Biochemist: The target is an HPt domain-containing protein from Arthrobacter, possibly just one domain of it: MIAVFDVAVFDRLIDDLDSRVIALNFLRDFTEMLDDRMNAIEQALKAESFDESLRSLHSLRASAAMIGARQLDASTTLALETKHFEATAIGPLVRKLQGQADLFRTASARIATLDDSVEHHANARRRA

The starting design is a 64-residue minibinder: RKKLLRKIVKSIIIGDFNPEKLEEILREETNIDPSKIPEYVDEFIENPSPESLKQFVDEIEEEE

Predicted structure:
Amino acid sequence: MIAVFDVAVFDRLIDDLDSRVIALNFLRDFTEMLDDRMNAIEQALKAESFDESLRSLHSLRASAAMIGARQLDASTTLALETKHFEATAIGPLVRKLQGQADLFRTASARIATLDDSVEHHANARRRA
Amino acid sequence: RKKLLRKIVKSIIIGDFNPEKLEEILREETNIDPSKIPEYVDEFIENPSPESLKQFVDEIEEEE
């Protein structure tokens, strides 16, 4: 069973960036961009544009690997190995990625909520 | 170091991750010899991961 969200990877990101706030902002950016990324992947696959399909899948894989989205990372890695996208495989792939994106949004929202306790003394001063 | 990592990860997260962008980041944030940048970039760009990113940045900072 591959985890939806590998918190250990995200914890390493926090360490590497030396900022939980910055890592959480990246998590938010990743999550907010998932719809655009899914759309780009779907459009590229349906248009049978090999270059766009590879670029959009690579973009999702790279970002998923960095943030700890294990299922998305694994699924895009497998898709990138195909090198030839059969028409009958496009629908199932897109549906799988979309389902994994939905699961990730749910899992990551829990992490962001739980981690807000650290910023309560700083963030409570001013929101913007 | 952390400023460099933040910029590279940001480019990956927002989908602005390509050889030109990575070279721009290295030129802005490091003192590495510009002639060596393409070789480092070409190796990292194909298979970015948390592990390869750390190796990449470690190697870059040792060249400075």

How does it sit?

Structural biologist: The structures and outcomes here are all computed, not measured in an assay. The binder's first helix lays V9, I12 and I13 across a largely hydrophobic patch that includes the target's L13, L17, F26, F30 and M66. Further along the binder, F17 and P48 meet the target's H58, while P50 and L53 rest on its M66. Binder K2, K10 and K54 form salt bridges with target D18, D29 and D16, respectively.

Biochemist: What do K to R at position 10 and E to K at 59 do to predicted affinity?

Structural biologist: Nothing meaningful, so the starting design remains the baseline. Arginine lies against the target's F26 as lysine does, but loses the salt bridge to its D29, which suggests that this pairing is dispensable. Binder position 59 has no lasting contact with either charge.

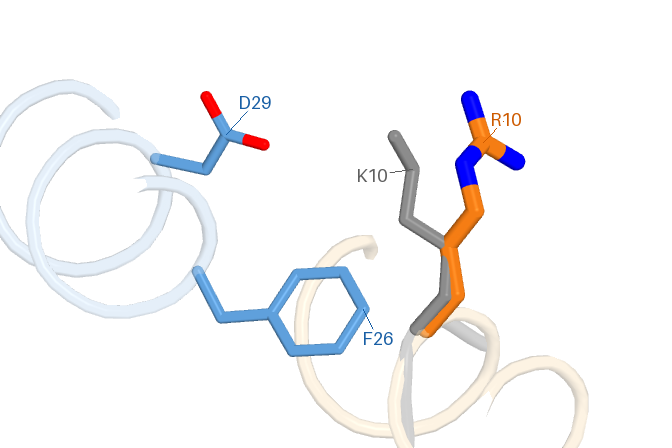
K to R at binder position 10 beside target F26 and D29, with the old side chain gray, the new one orange and target residues blue. Each close-up shows one of several predicted models, with close polar atoms joined by dashes; the text goes by what most predictions agree on, which may be fewer bonds.

Biochemist: Is a design with L to Y at position 5, I to M at 13 and P to L at 50 predicted to bind more strongly?

Structural biologist: Yes, and it becomes the baseline. Tyrosine adds a hydrogen bond to target D16 and packing against L17. The longer, flexible methionine leaves the target's D29 and reaches its M66 and I67. Leucine trades target A65 for V9, R12 and L13 while retaining M66. Each extends hydrophobic contact, but arriving together, they share the credit.

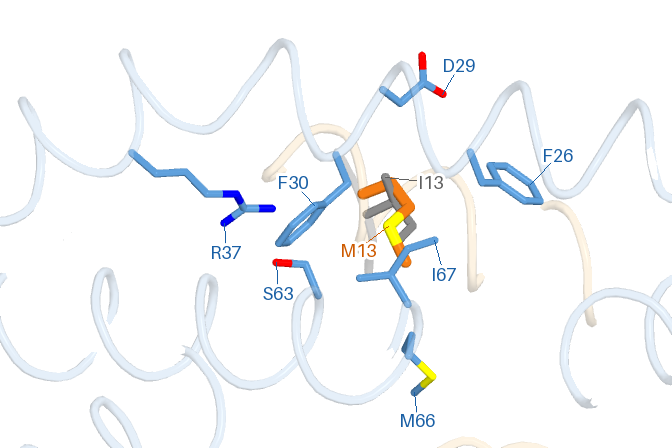
I to M at position 13, among target F26, F30, S63, M66 and I67.

Biochemist: Do I to A at position 12 and E to K at 46 weaken or strengthen modelled binding?

Structural biologist: They strengthen it, and both carry forward. Alanine gives up target A62 but keeps S63, M66 and a backbone hydrogen bond to R37. Binder V9 regains contact with target L13, so a smaller residue may let the helix settle better. Position 46 bonds to target R61 through the backbone either way, and the two effects cannot be separated.

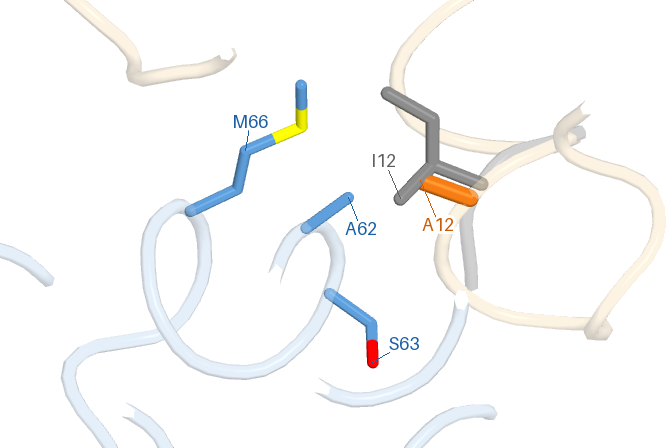
I to A at position 12, next to target A62, S63 and M66.

Biochemist: Do M to I at position 13, T to V at 30 and F to L at 44 leave predicted binding intact?

Structural biologist: No, they impair it. Isoleucine keeps methionine's partners and adds target D29, but binder K10 loses its salt bridge there, and binder F17 and I45 lose interactions with target H58. Position 30 is off the interface, and leucine at 44 loses a faint touch on target M66. The contacts single out no culprit.

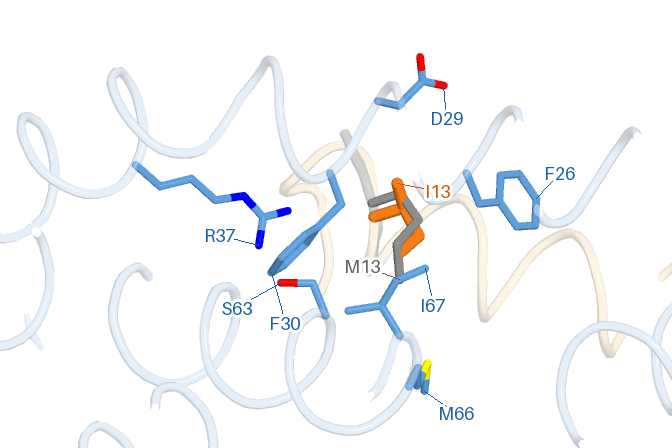
M to I at position 13, with target F26, D29, F30 and I67.

Biochemist: Predicted gain, loss or no change from A to L at position 12 with L to F at 50?

Structural biologist: A large loss. Leucine at 12 exchanges the target's S63 and M66 for A62. Phenylalanine abandons target V9, R12, L13 and M66 to lie against D16, and binder Y5 loses its hydrogen bond to that aspartate. Extra bulk at either site may spoil the fit.

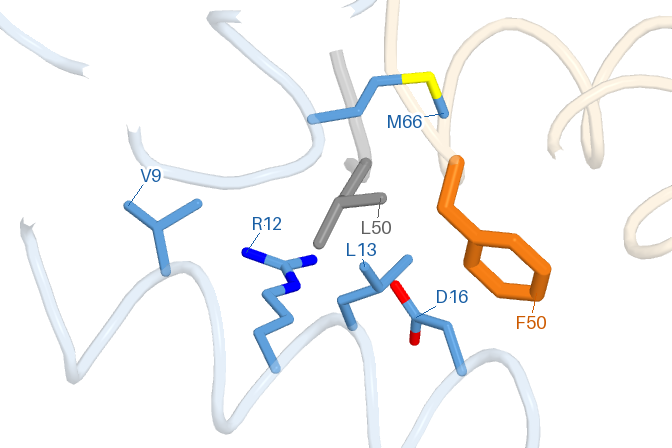
L to F at position 50, near target V9, R12, L13, D16 and M66.

Biochemist: In short, what is the expected effect of A to Q at position 12 and I to S at 45?

Structural biologist: Sharply diminished binding. Glutamine brings a longer, polar side chain beside target M66 and loses S63. Serine at 45 gives up both packing and a backbone hydrogen bond with target H58, and binder F17 lets go of H58 and A62. Either substitution could be responsible.

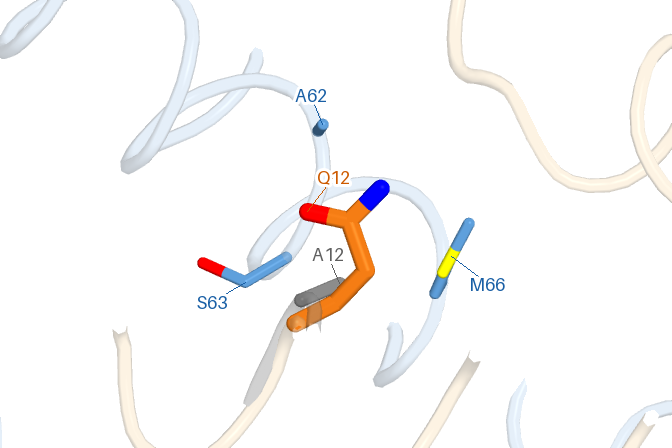
A to Q at position 12, beside target A62, S63 and M66.

Biochemist: What happens to predicted affinity with S to N at position 49 and E to A at 63?

Structural biologist: It rises, making this the new baseline. Asparagine only grazes the target's A65 and M66, and binder position 63 has no regular partner. Binder M13 does recover target M66, but the contacts explain little of the gain.

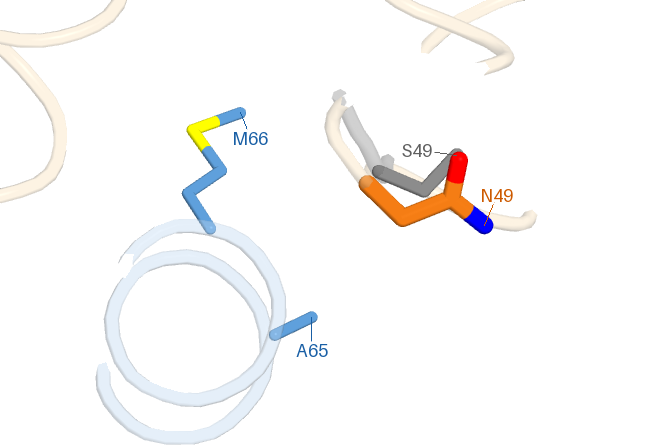
S to N at position 49, near target A65 and M66.

Biochemist: Do K to R at position 10 and I to M at 45 make a stronger predicted binder?

Structural biologist: No, an equivalent one, so the baseline stands. Arginine again keeps target F26 without bridging to D29. Methionine preserves both of isoleucine's interactions with target H58, which serine does not, so position 45 seems to accept another sizeable hydrophobic residue.

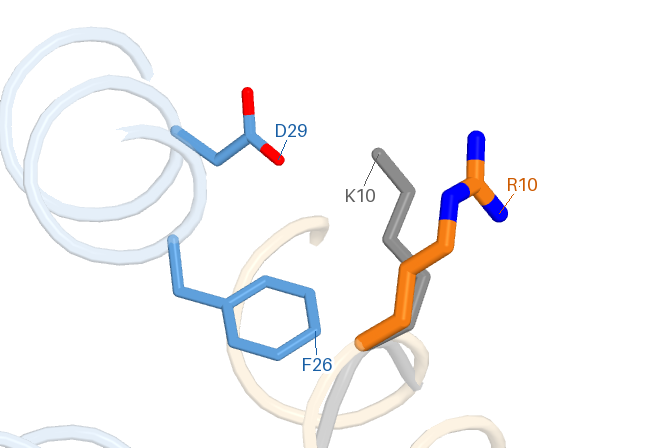
K to R at position 10, alongside target F26 and D29.

Biochemist: Is modelled binding weaker or stronger with K to R at position 10 and I to V at 60?

Structural biologist: Neither; it is steady, and neither substitution is kept. Binder position 60 lies away from the interface. The salt bridge to target D29 disappears once more without evident cost, while contact with F26 persists.

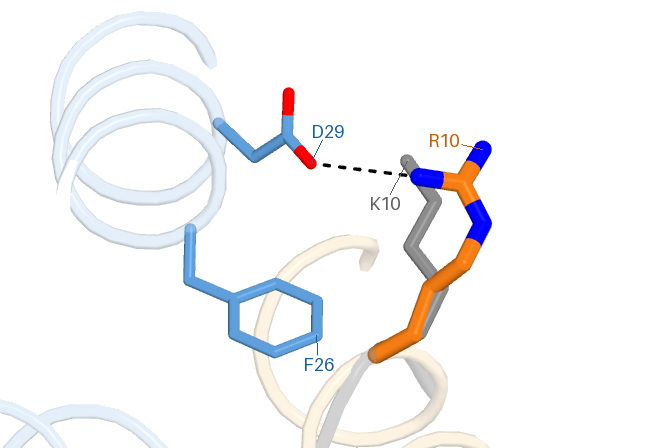
K to R at position 10, with target F26 and D29.

Biochemist: Does predicted binding survive P to D at position 48 and L to V at 50 intact?

Structural biologist: No, it is badly impaired. Aspartate gains a salt bridge and a backbone hydrogen bond with target R61, but loses proline's packing on H58. The shorter valine reaches only target M66, leaving V9, R12 and L13. The new polar interactions apparently cannot repay the lost packing.

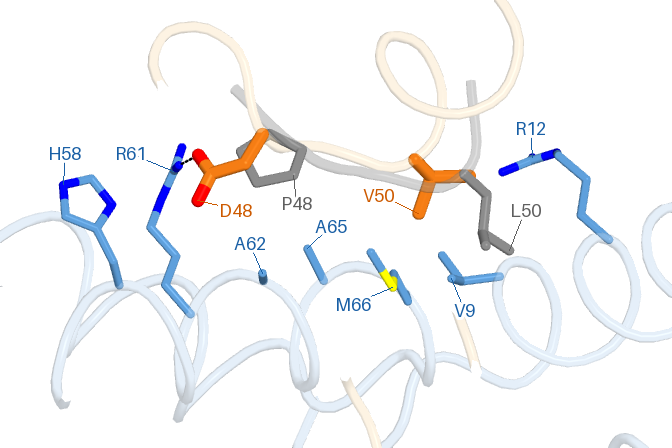
P to D at position 48 and L to V at 50, with target V9, R12, H58, R61 and M66.

Biochemist: V to T at position 9 and L to M at 50: gain, loss or no change?

Structural biologist: A heavy predicted loss. Threonine resembles valine in shape but brings a hydroxyl to a greasy surface, keeping target F26 and losing L13. Methionine holds the target's R12 and L13 but misses its V9 and M66. Both substitutions thin the hydrophobic contact.

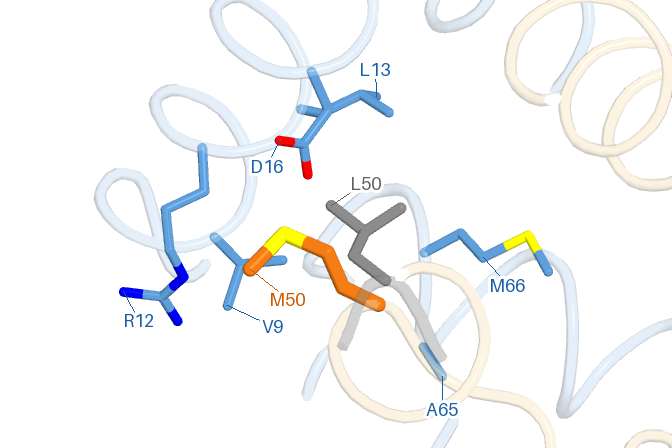
L to M at position 50, among target V9, R12, L13 and M66.

Biochemist: How are G to R at position 15 and L to M at 53 expected to affect binding?

Structural biologist: They should diminish it, although both add contact: arginine with target M33 and R37, methionine with target M66. Meanwhile binder M13 loses M66 and its backbone hydrogen bond to R37. A positive charge beside R37, or the loss of a flexible loop glycine, may disturb that arrangement.

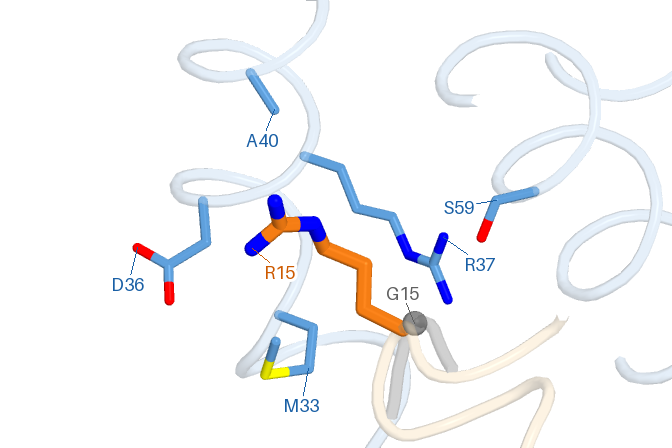
G to R at position 15, near target M33, R37 and S59.

Biochemist: What do M to D at position 13 and F to L at 44 do to computed affinity?

Structural biologist: They lower it. Aspartate loses the target's F30, S63, M66, I67 and R37, and puts a negative charge near its D29, a poor match for this hydrophobic site. Leucine at 44 again has no lasting contact, but it appears in both weaker designs that alter position 13 so far and may contribute.

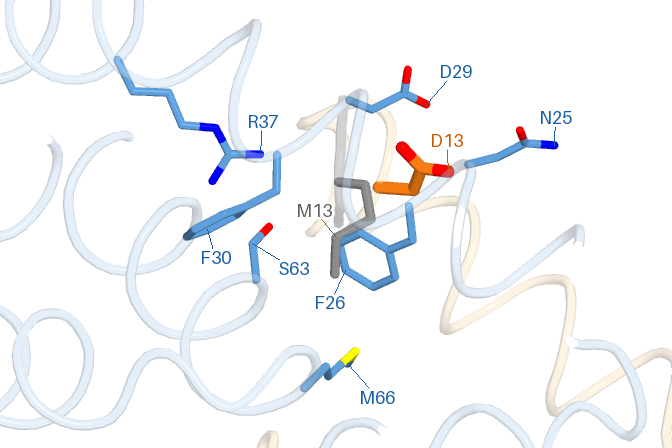
M to D at position 13, with target F26, D29, F30 and M66.

Biochemist: Is the design with R to K at position 6 and L to F at 50 a stronger binder?

Structural biologist: No, it is predicted to be far weaker. Lysine keeps target L17 but loses I22. Phenylalanine again shifts toward target D16, retaining R12 but leaving V9, L13 and M66. Seeing this with a different accompanying substitution suggests that the ring fits leucine's site poorly.

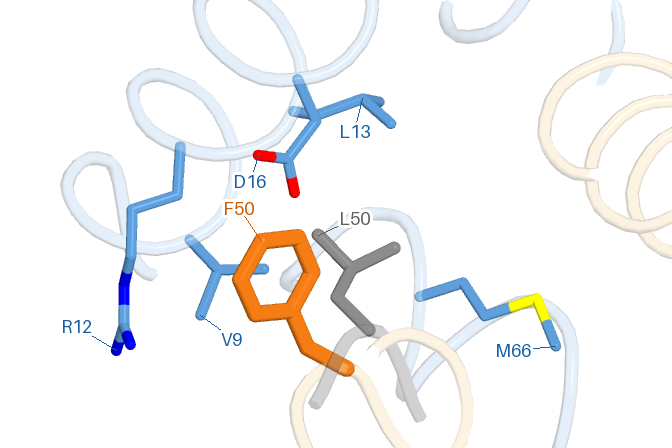
L to F at position 50, beside target R12, L13, D16 and M66.

Biochemist: Do K to M at position 10 and L to M at 50 strengthen or weaken predicted binding?

Structural biologist: They weaken it greatly. Methionine at 10 keeps target F26 and loses the salt bridge, which the arginine designs manage without. That casts more suspicion on position 50, where methionine misses the target's V9 and R12. Binder Y5 also loses its hydrogen bond to target D16.

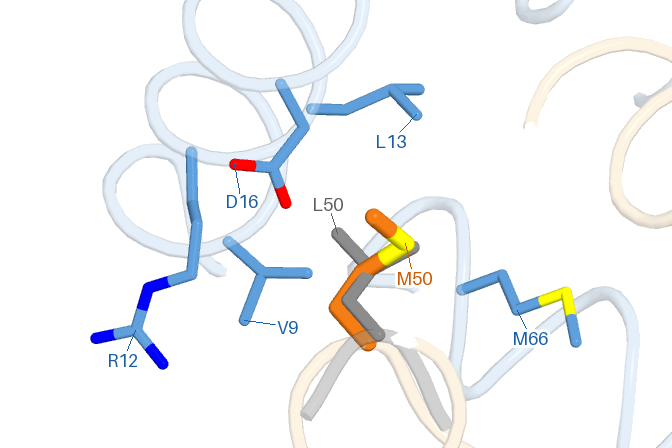
L to M at position 50, near target V9, R12, L13 and M66.

Biochemist: With M to Y at position 13 and K to A at 46, is modelled binding intact?

Structural biologist: No, it is severely impaired. Tyrosine gains target L13 and a hydrogen bond to the backbone of M66, but loses S63. Binder V9 comes off target L13, and binder F17 and I45 lose interactions with H58, so the ring may displace its neighbors. Alanine at 46 also loses the backbone bond to target R61, so the blame is uncertain.

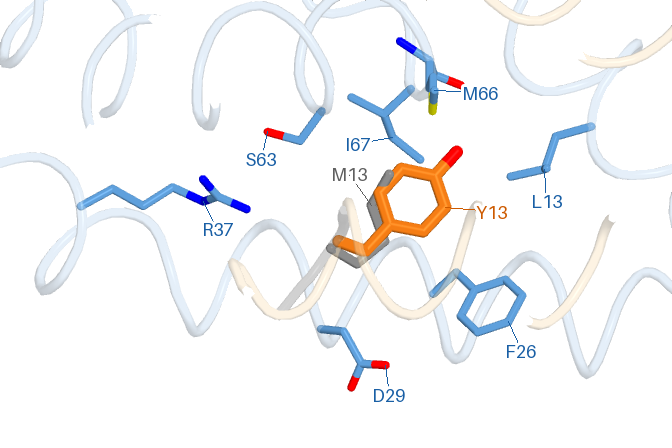
M to Y at position 13, among target L13, F26, S63, M66 and I67.

Biochemist: Gain, loss or no change from Y to I at position 5 and I to A at 14?

Structural biologist: A large predicted loss. Isoleucine lacks tyrosine's reach and hydroxyl, so it only brushes target D16 and L17, with no hydrogen bond. Binder position 14 is marginal to the interface either way. Tyrosine's removal is the likelier cause, though it is not isolated.

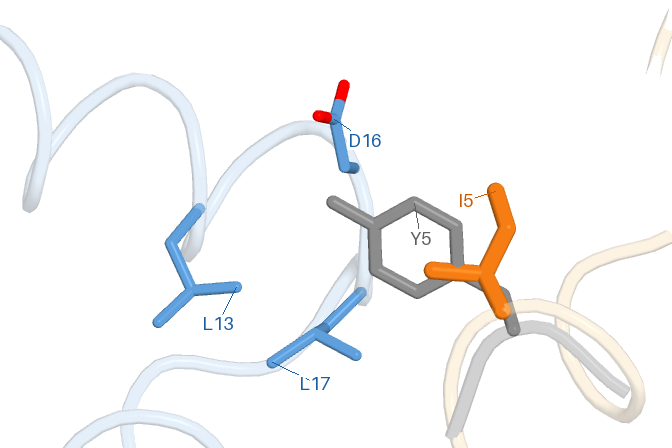
Y to I at position 5, next to target L13, D16 and L17.

Biochemist: What effect is expected from R to Y at position 6, L to T at 26 and E to K at 59?

Structural biologist: Essentially none, so the baseline stays. Tyrosine keeps target L17 and I22 and adds F26, suggesting that packing matters more than charge here. Binder positions 26 and 59 make no consistent contact.

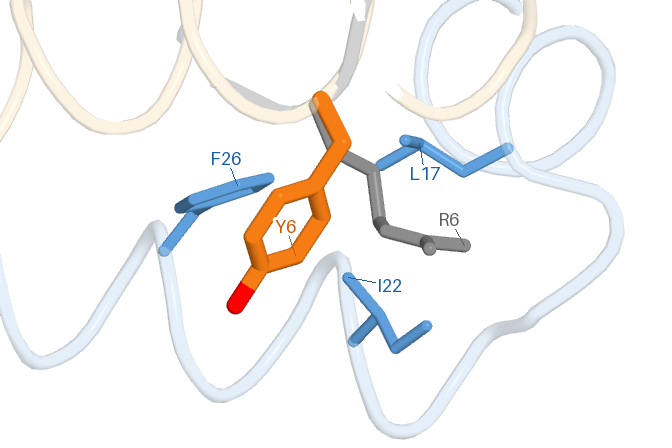
R to Y at position 6, with target L17, I22 and F26.

Biochemist: Which design is best overall?

Structural biologist: The one completed by the substitutions at 49 and 63: RKKLYRKIVKSAMIGDFNPEKLEEILREETNIDPSKIPEYVDEFIKNPNLESLKQFVDEIEEAE

It carries Y5, A12, M13, K46, N49, L50 and A63. Its modelled interface is confident, and it is predicted to bind far better than the starting design.

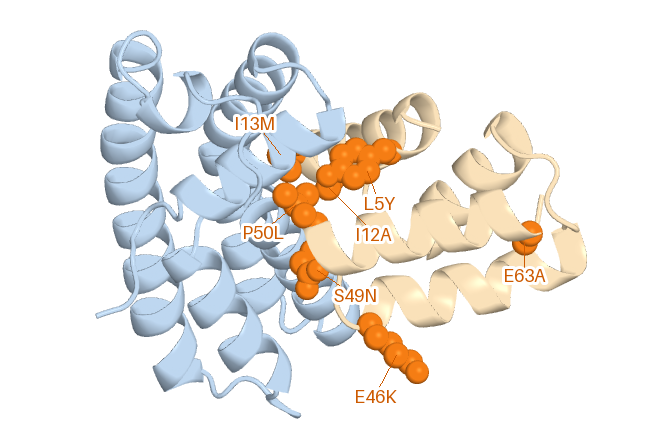
The final complex, with the target pale blue, the binder pale orange and side chains that differ from the start as orange spheres.

Biochemist: What does this target want from a binder?

Structural biologist: With the caveat that substitutions always come in groups, the predictions favor closely fitted hydrophobic packing. The clearest preference is leucine at binder position 50, against target V9, R12, L13 and M66; every design with phenylalanine, methionine or valine there fares far worse.

On the binder's first helix, they favor tyrosine at 5 for target D16 and L17, valine at 9 for L13 and F26, a small alanine at 12, and methionine at 13 for the patch around F26, F30 and I67. Binder A12 and M13 also bond through their backbones to target R37. Binder F17, P48 and isoleucine or methionine at 45 cover target H58. Position 6 accepts arginine or tyrosine, and position 10 lysine or arginine.

The predictions discourage bulk at binder position 12, a charge or ring at 13, polar residues at 9 and 45, arginine at 15, and trading hydrophobic packing for a salt bridge.